Engineer: What is the target, and what kind of site does it offer?

Analyst: It is an AraC family transcriptional regulator from Desulfosporosinus, possibly just one domain. The site combines strands, loops and a little helix. All structures and outcomes here are model predictions, with no experiment behind them.

Engineer: The target sequence is: MQVFRDNHSEYTFLLGKEQFSNELICLGDQLGKILNCIKYELRNHCWFVFDVFGSSYTPMNFLFPQDQAGICLINTTEELIEKVKKVIQFERGVFIAFPINKEVLWKKNLLPQTEALEGLQHPESEIEIRAFDYSYFEVYTPRNALSKVLKSCFKFPE

The starting 64-residue minibinder is: RKRRRRIRLRGLQLPEPIYFSGRDGVEIIFLPDGRVEVDADFDDEDRRRFLALLRAFLLQLARQ

Predicted starting complex, target first:
């Protein structure tokens, strides 16, 4: 099996029971493992978070507060790692990274959704992670370096 | 508008509250003393999600 691409993404990964050796998927600590894997490559990046639902030890809207436009910005990968530790299990969620200080424009009627078509929902993002329906994480990235790091942390079928 | 329902889960003791936020505006709070507060109508899909959450939660407790 090979990594699939679309018009906006060079690399696609599916992380599920095989990658985490666990019957439960979309756990907060599993997203933490993905983020720890890539944190060096994304050490100068901020994160936009959308469409998060699930269970947590702190109210989800305190962990991922939205401004009046529906935008949740987390300033660093390390901050996001700390927040996902407080999530028990995601039902849904979209996590998108950009270089720090990059001007990012979102269309209010087209905010990222967990069940959107495969591929990056913002063409300038460096990575998009979706937590899907208690079942798996989807990861999309245009960057070869991130693809290599992900393959070093997790075993994917060929 | 009915904002809150309360249910008690017998024998459940939690070290801290657990919050569930569902996509249809469903919010559920599991309190340390076993009370459960539900903000929304509880239809069949919400019931399935609640049972999935409970199963995952019980598996985590059994791990301890």
């Amino acid at each position: 099996m090979q990594v699939f691409r679309d018009n906006h993404s060079e690399y696609t990964f599916l992380l599920g029971k095989e990658q985490f050796s666990n019957e439960l998927i979309c756990l907060g600590d599993q997203l933490g493992k993905i983020l720890n894997c890539i944190k060096y490559e994304l050490r100068n990046h901020c994160w936009f978070v959308f469409d998060v639902f699930g269970s947590s030890y702190t109210p989800m809207n305190f962990l991922f507060p939205q401004d009046q436009a529906g935008i949740c910005l987390i300033n660093t990968t390390e901050e996001l790692i700390e927040k996902v530790k407080k999530v028990i299990q995601f039902e849904r969620g979209v996590f998108i990274a950009f270089p720090i200080n990059k001007e990012v424009l979102w269309k209010k009627n087209l905010l990222p959704q967990t069940e959107a078509l495969e591929g990056l929902q913002h063409p300038e993002s460096e990575i998009e992670i979706r937590a899907f329906d208690y079942s798996y994480f989807e990861v999309y990235t245009p960057r070869n370096a991130l693809s290599k790091v992900l393959k070093s942390c997790f075993k994917f079928p060929e | 508008r009915k904002r809150r329902r309360r249910i008690r889960l017998r024998g459940l003791q939690l070290p801290e509250p657990i919050y569930f936020s569902g996509r249809d505006g469903v919010e559920i709070i599991f309190l340390p003393d076993g009370r459960v507060e539900v903000d929304a109508d509880f239809d069949d899909e919400d019931r399935r999600r609640f049972l999935a959450l409970l199963r995952a939660f019980l598996l985590q407790l059994a791990r301890q």

The model cannot place this binder reliably. What does R23F, in a binder loop, do?

Analyst: Predicted affinity rises. The binder now has a defined pose, with its F23 against target V49, F50, D51, V52, F64, Q66 and C72. A ring probably suits this largely hydrophobic pocket better than a charged arginine. This becomes the running best.

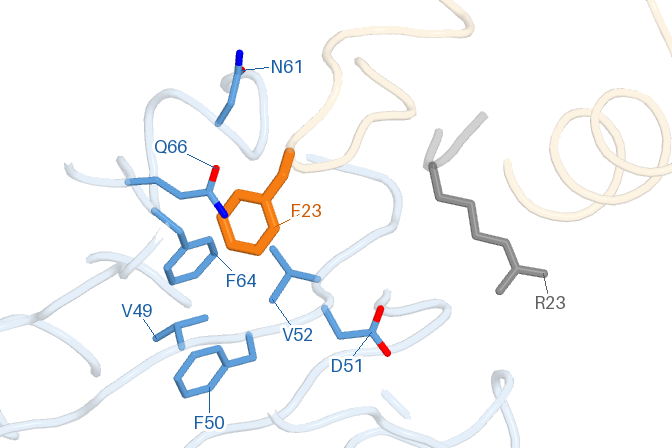
R23F beside target V49, F50, V52 and F64, with the old side chain gray, the new one orange and target residues blue. Only one of the repeated predictions is pictured each time, with dashes for its possible hydrogen bonds; only those that persist from model to model count as bonds in the text.

Engineer: What about adding F20L and E27V, in the binder's second and third strands, and F57W in its helix?

Analyst: The modelled interface improves, and all three are carried forward. Binder L20 covers target F53, G54 and S55 as phenylalanine did. V27 still meets target F53, perhaps more comfortably without a charge. W57 makes no consistent contact, while binder R49 now touches target E91. No single mutation can take the credit.

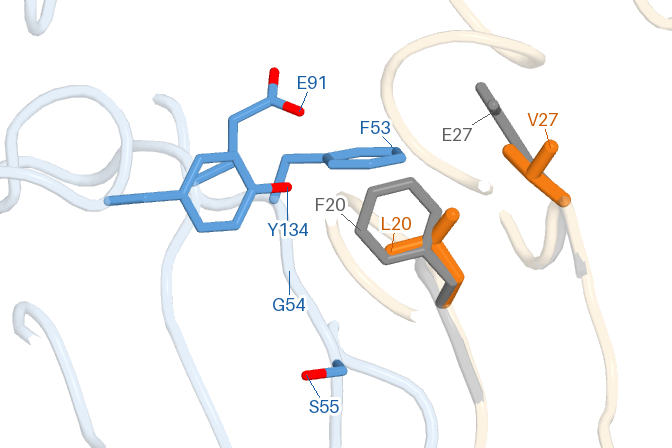
F20L and E27V with target F53, G54 and S55.

Engineer: And L20N with L53K and R63W in the helix?

Analyst: Predicted affinity falls sharply. There is no dependable pose to inspect. In the running best, binder L20 covers target F53 through S55, L53 touches target S55, and R63 hydrogen-bonds to target N22. Replacing two leucines with polar residues may be costly, but the effects are entangled.

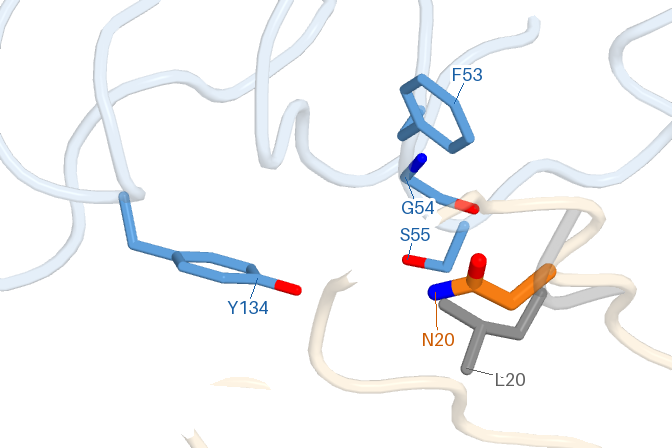
L20N with target F53, G54 and S55.

Engineer: How does F50M, in the binder's helix, compare with the running best?

Analyst: Predicted affinity is essentially unchanged. Neither side chain holds a contact with the target, though binder Q60 slips off target L24. The mutation is not kept.

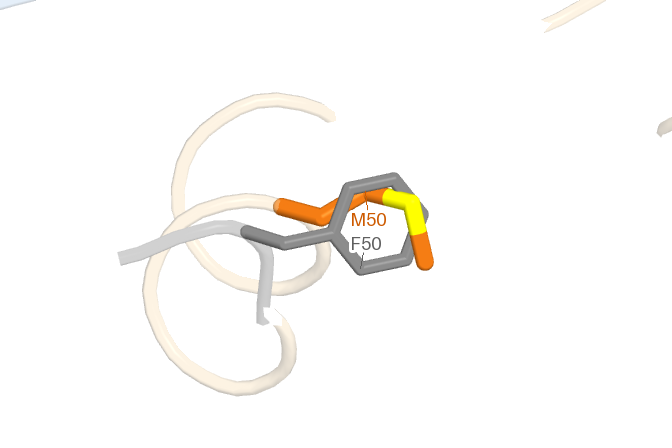
F50M, with no target residue near enough to draw.

Engineer: What do V38A and D39L do in the fourth strand?

Analyst: They leave the modelled interface about level. Neither position engages the target before or after, and binder R63 loses its hydrogen bond to target N22 at no evident cost. The running best stands.

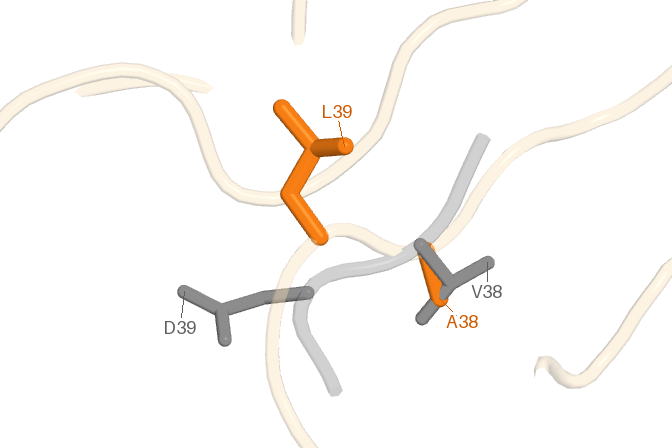
V38A and D39L, with no target residue close by.

Engineer: What happens with L20T alone?

Analyst: The modelled interface deteriorates severely. The binder loses its defined pose, and this time one mutation is responsible. Threonine is shorter, polar and branched near the backbone, so it probably cannot cover target F53, G54 and S55 as leucine does.

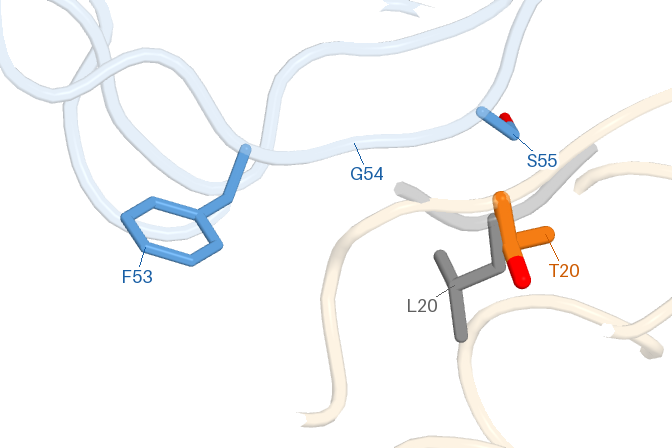
L20T with target F53, G54 and S55.

Engineer: Suppose the strands take I18L, L20K and V26A together.

Analyst: Predicted affinity falls steeply, and the pose becomes uncertain. In the running best, binder I18 rests on target Y57 and I88, and V26 on target P59. A charged lysine in place of binder L20 is a plausible culprit, given the threonine result, but either companion could contribute.

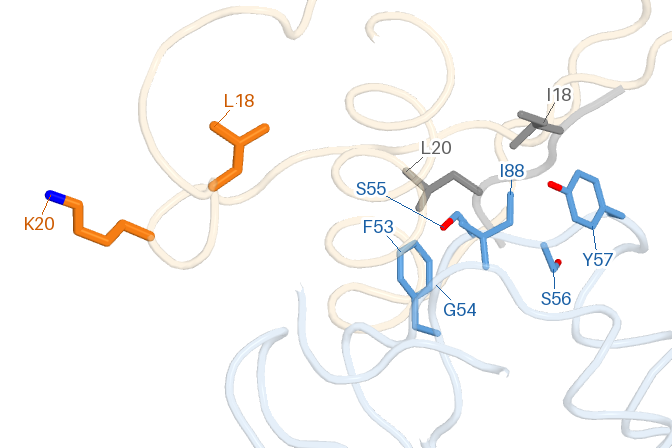
L20K and I18L, overlaid on the earlier pose, with target F53, G54, Y57 and I88.

Engineer: How about S21Y, F23Y and E45H, spread over strand, loop and helix?

Analyst: The modelled interface deteriorates greatly, with no reliable placement. Binder S21 ordinarily pairs its backbone with target G54 and hydrogen-bonds to the backbone of target M60, where tyrosine may be too bulky. F23Y adds a hydroxyl to the pocket ring, and E45H removes a negative charge near target E91. Their separate effects are unknown.

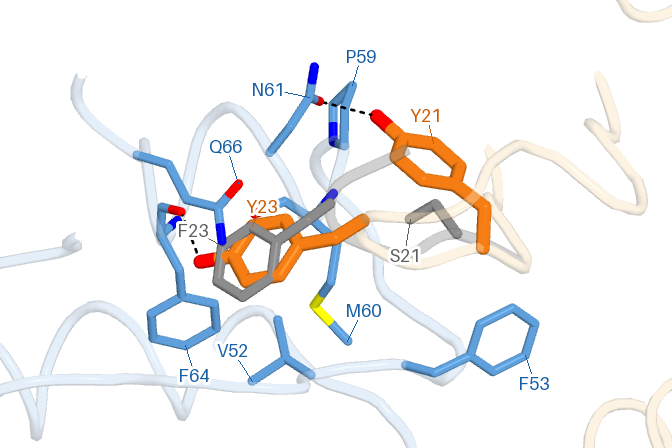
F23Y and S21Y with target V52, P59, M60 and F64.

Engineer: What does F23N do on its own?

Analyst: Predicted affinity holds about steady. Binder N23 gives up most of the ring's packing but hydrogen-bonds to target Q66 and the backbone of target D51 and V52. The pocket evidently offers polar partners too, which may compensate. Phenylalanine stays in the running best.

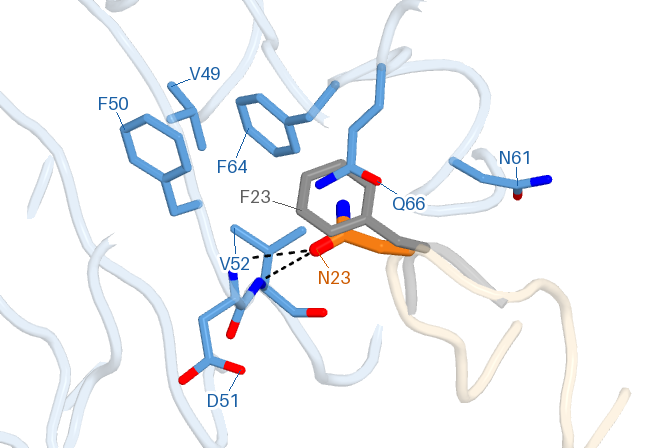
F23N with target D51, V52, F64 and Q66.

Engineer: And F23H?

Analyst: Here predicted affinity falls. Binder H23 leaves the pocket and lies against target F53, while binder L20 loses target F53 and G54, and V27 loses target F53. Histidine seems to reproduce neither phenylalanine's packing nor asparagine's hydrogen bonds.

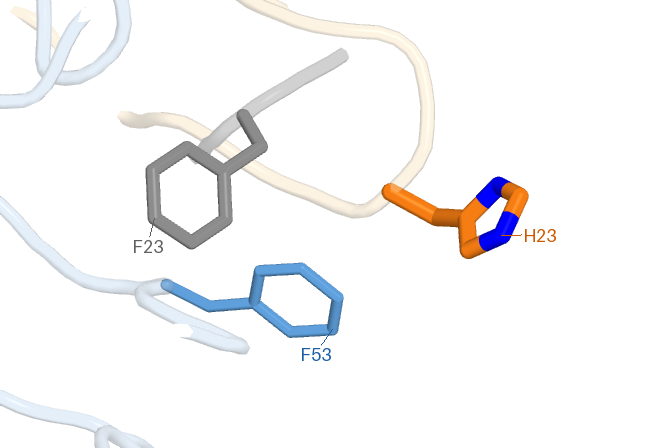
F23H with target F53, the old binder overlaid on the new pose.

Engineer: What comes of Y19L, in the second strand?

Analyst: A large deterioration of the modelled interface. Binder Y19 pairs its backbone with target S56 and lays its ring across target Y57, T58 and P59. With leucine, no clear pose emerges. Leucine has the same backbone groups, so the missing side-chain fit is the likelier cause.

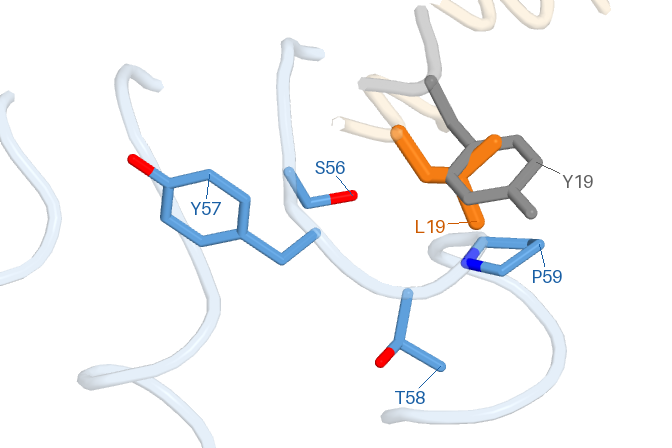
Y19L, overlaid on the earlier pose, with target S56, Y57, T58 and P59.

Engineer: Take A56L and Q60G, both in the helix.

Analyst: Predicted affinity barely moves. Binder L56 keeps alanine's contact with target L24 and reaches target Q89, whereas G60 loses target L24. Binder A52 also parts from target Y134, and R63 from target N22. Gains and losses may cancel, and neither mutation is kept.

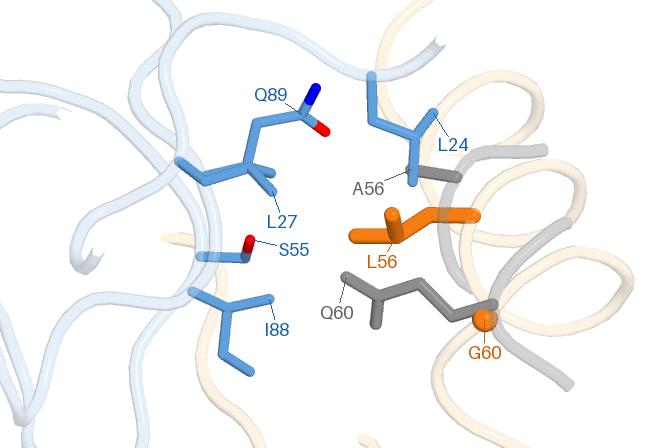
A56L and Q60G with target L24, I88 and Q89.

Engineer: What if L20F and F23R restore two starting residues, with L59A in the helix?

Analyst: Predicted affinity falls a long way. Binder R23 misses the pocket and only grazes target F53. Binder F20 keeps target G54 and S55, but both it and V27 lose target F53. Binder A59 still touches target L24, although Q60 no longer does.

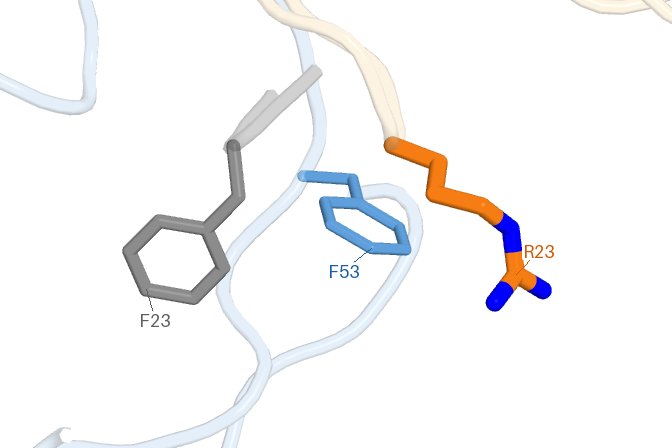
F23R with target F53, the old binder overlaid on the new pose.

Engineer: And just L20F and F23R?

Analyst: The modelled interface again deteriorates sharply, so the loss does not require L59A. Binder R23 lies on target F53, close to the like charge of target R92, and F20 and V27 again lack target F53. Since F20 allowed a defined pose alongside F23 earlier, arginine is the stronger suspect.

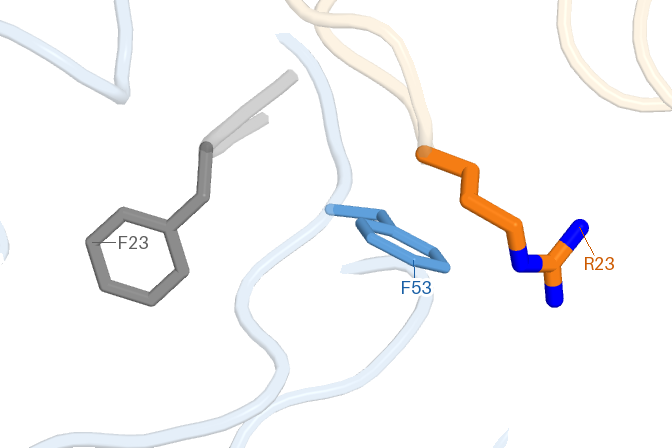
F23R beside target F53, with the earlier binder superimposed.

Engineer: What about R63S, near the binder's C-terminus?

Analyst: There is no appreciable change in predicted affinity. Serine drops the hydrogen bond to target N22, and binder Q60 loses target L24, suggesting that these contacts contribute little. The running best keeps arginine.

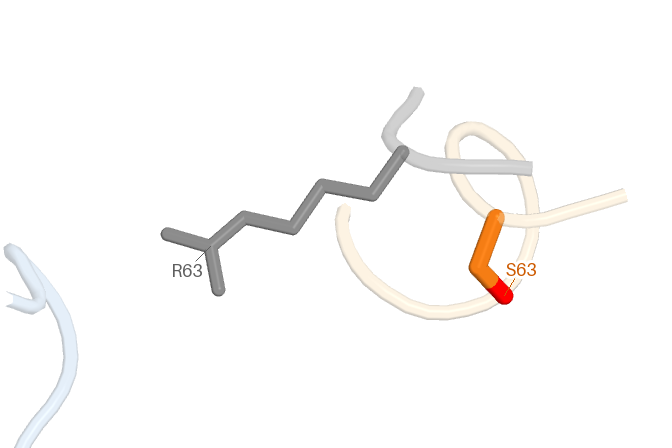
R63S, with the old binder overlaid and no target residue near enough to draw.

Engineer: How does F23Q fare?

Analyst: The modelled interface is about as good as before. Binder Q23 hydrogen-bonds to the backbone of target V49, D51, V52 and F64 while packing against target F50, V52, F64 and Q66. Binder G22 gains a backbone bond with target N61. As with asparagine, a neutral amide appears to substitute for the ring, but it is not carried forward.

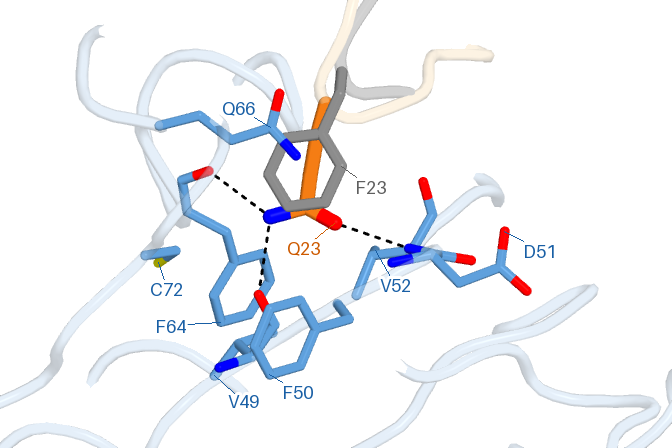
F23Q with target V49, D51, V52, F64 and Q66.

Engineer: What do R47V and L53H do in the helix?

Analyst: Predicted affinity rises substantially, making this the running best. Binder H53 meets target Y134, whereas leucine touched target S55. Binder R49 leaves target F53 and E91 for a salt bridge with target D133. Binder F42 gains target F53, binder F50 gains target S55, and binder E45 escapes the like charge of target E91. This suggests that the helix settles into a better fit. Position 47 has no steady contact either way, but could act indirectly, so the credit belongs to the pair.

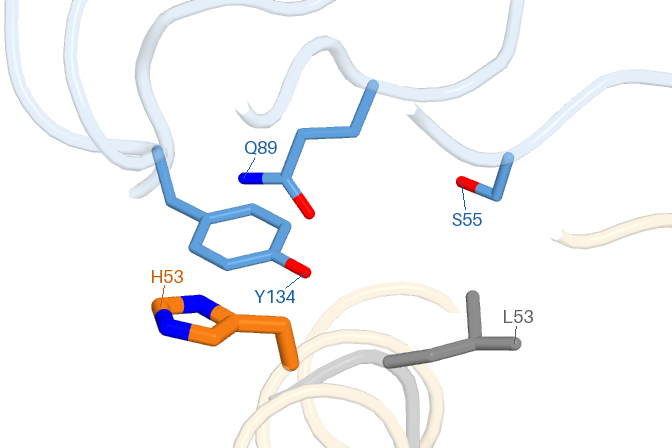
L53H with target S55, Q89 and Y134.

Engineer: And Y19W on that design?

Analyst: Predicted affinity falls heavily. Binder W19 retains the backbone bond to target S56 and the packing on target Y57, T58 and P59, so local contacts do not explain it. Elsewhere, binder F23 loses target D51, F42 loses target F53, and R49 loses its salt bridge. The larger ring may nudge the whole binder out of place.

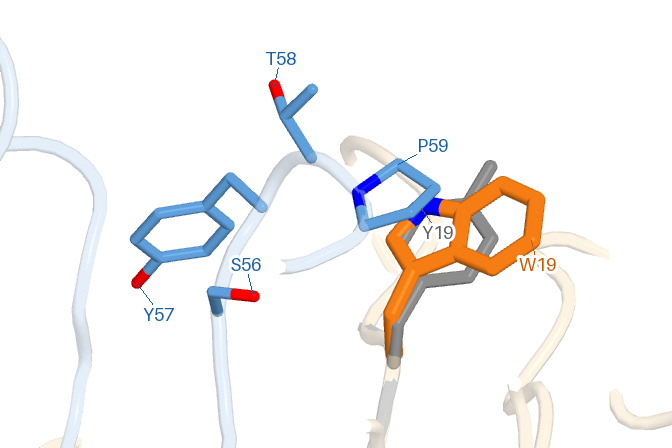
Y19W with target S56, Y57, T58 and P59.

Engineer: Which design is best overall?

Analyst: The one carrying F20L, R23F, E27V, R47V, L53H and F57W. Its modelled interface is confident and greatly improved over the start.

Its sequence is: RKRRRRIRLRGLQLPEPIYLSGFDGVVIIFLPDGRVEVDADFDDEDVRRFLAHLRAWLLQLARQ

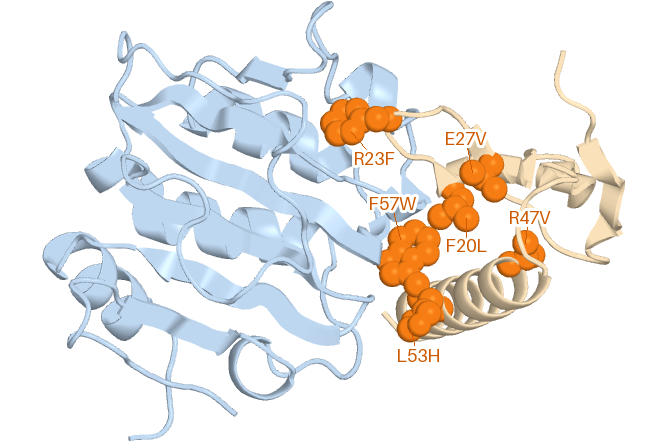
The final complex, with the target pale blue, the binder pale orange and side chains that differ from the start as orange spheres.

Engineer: So what does this target want from a binder?

Analyst: The predictions favor a strand that pairs with target G54 and S56 through binder S21 and Y19. Position 19 prefers tyrosine to both leucine and tryptophan. Position 20 wants a hydrophobic side chain such as leucine over target F53 and G54. Threonine alone undoes the pose, and variants containing asparagine or lysine there lose it too. Serine is the cautious choice at 21, though it changes only alongside other mutations.

Position 23 favors phenylalanine filling the pocket around target V52 and F64, or asparagine or glutamine bonding to its backbone. Histidine and arginine are best avoided there.

Around that core, binder I18, V26, V27 and F42 supply hydrophobic packing, and W57 ends up against target L24, Y57 and I88. In the helix, the predictions favor V47 and H53 together, with binder H53 on target Y134 and R49 paired with target D133. Positions 38, 39, 56, 60 and 63 tolerate the substitutions tried, with no gain in predicted affinity.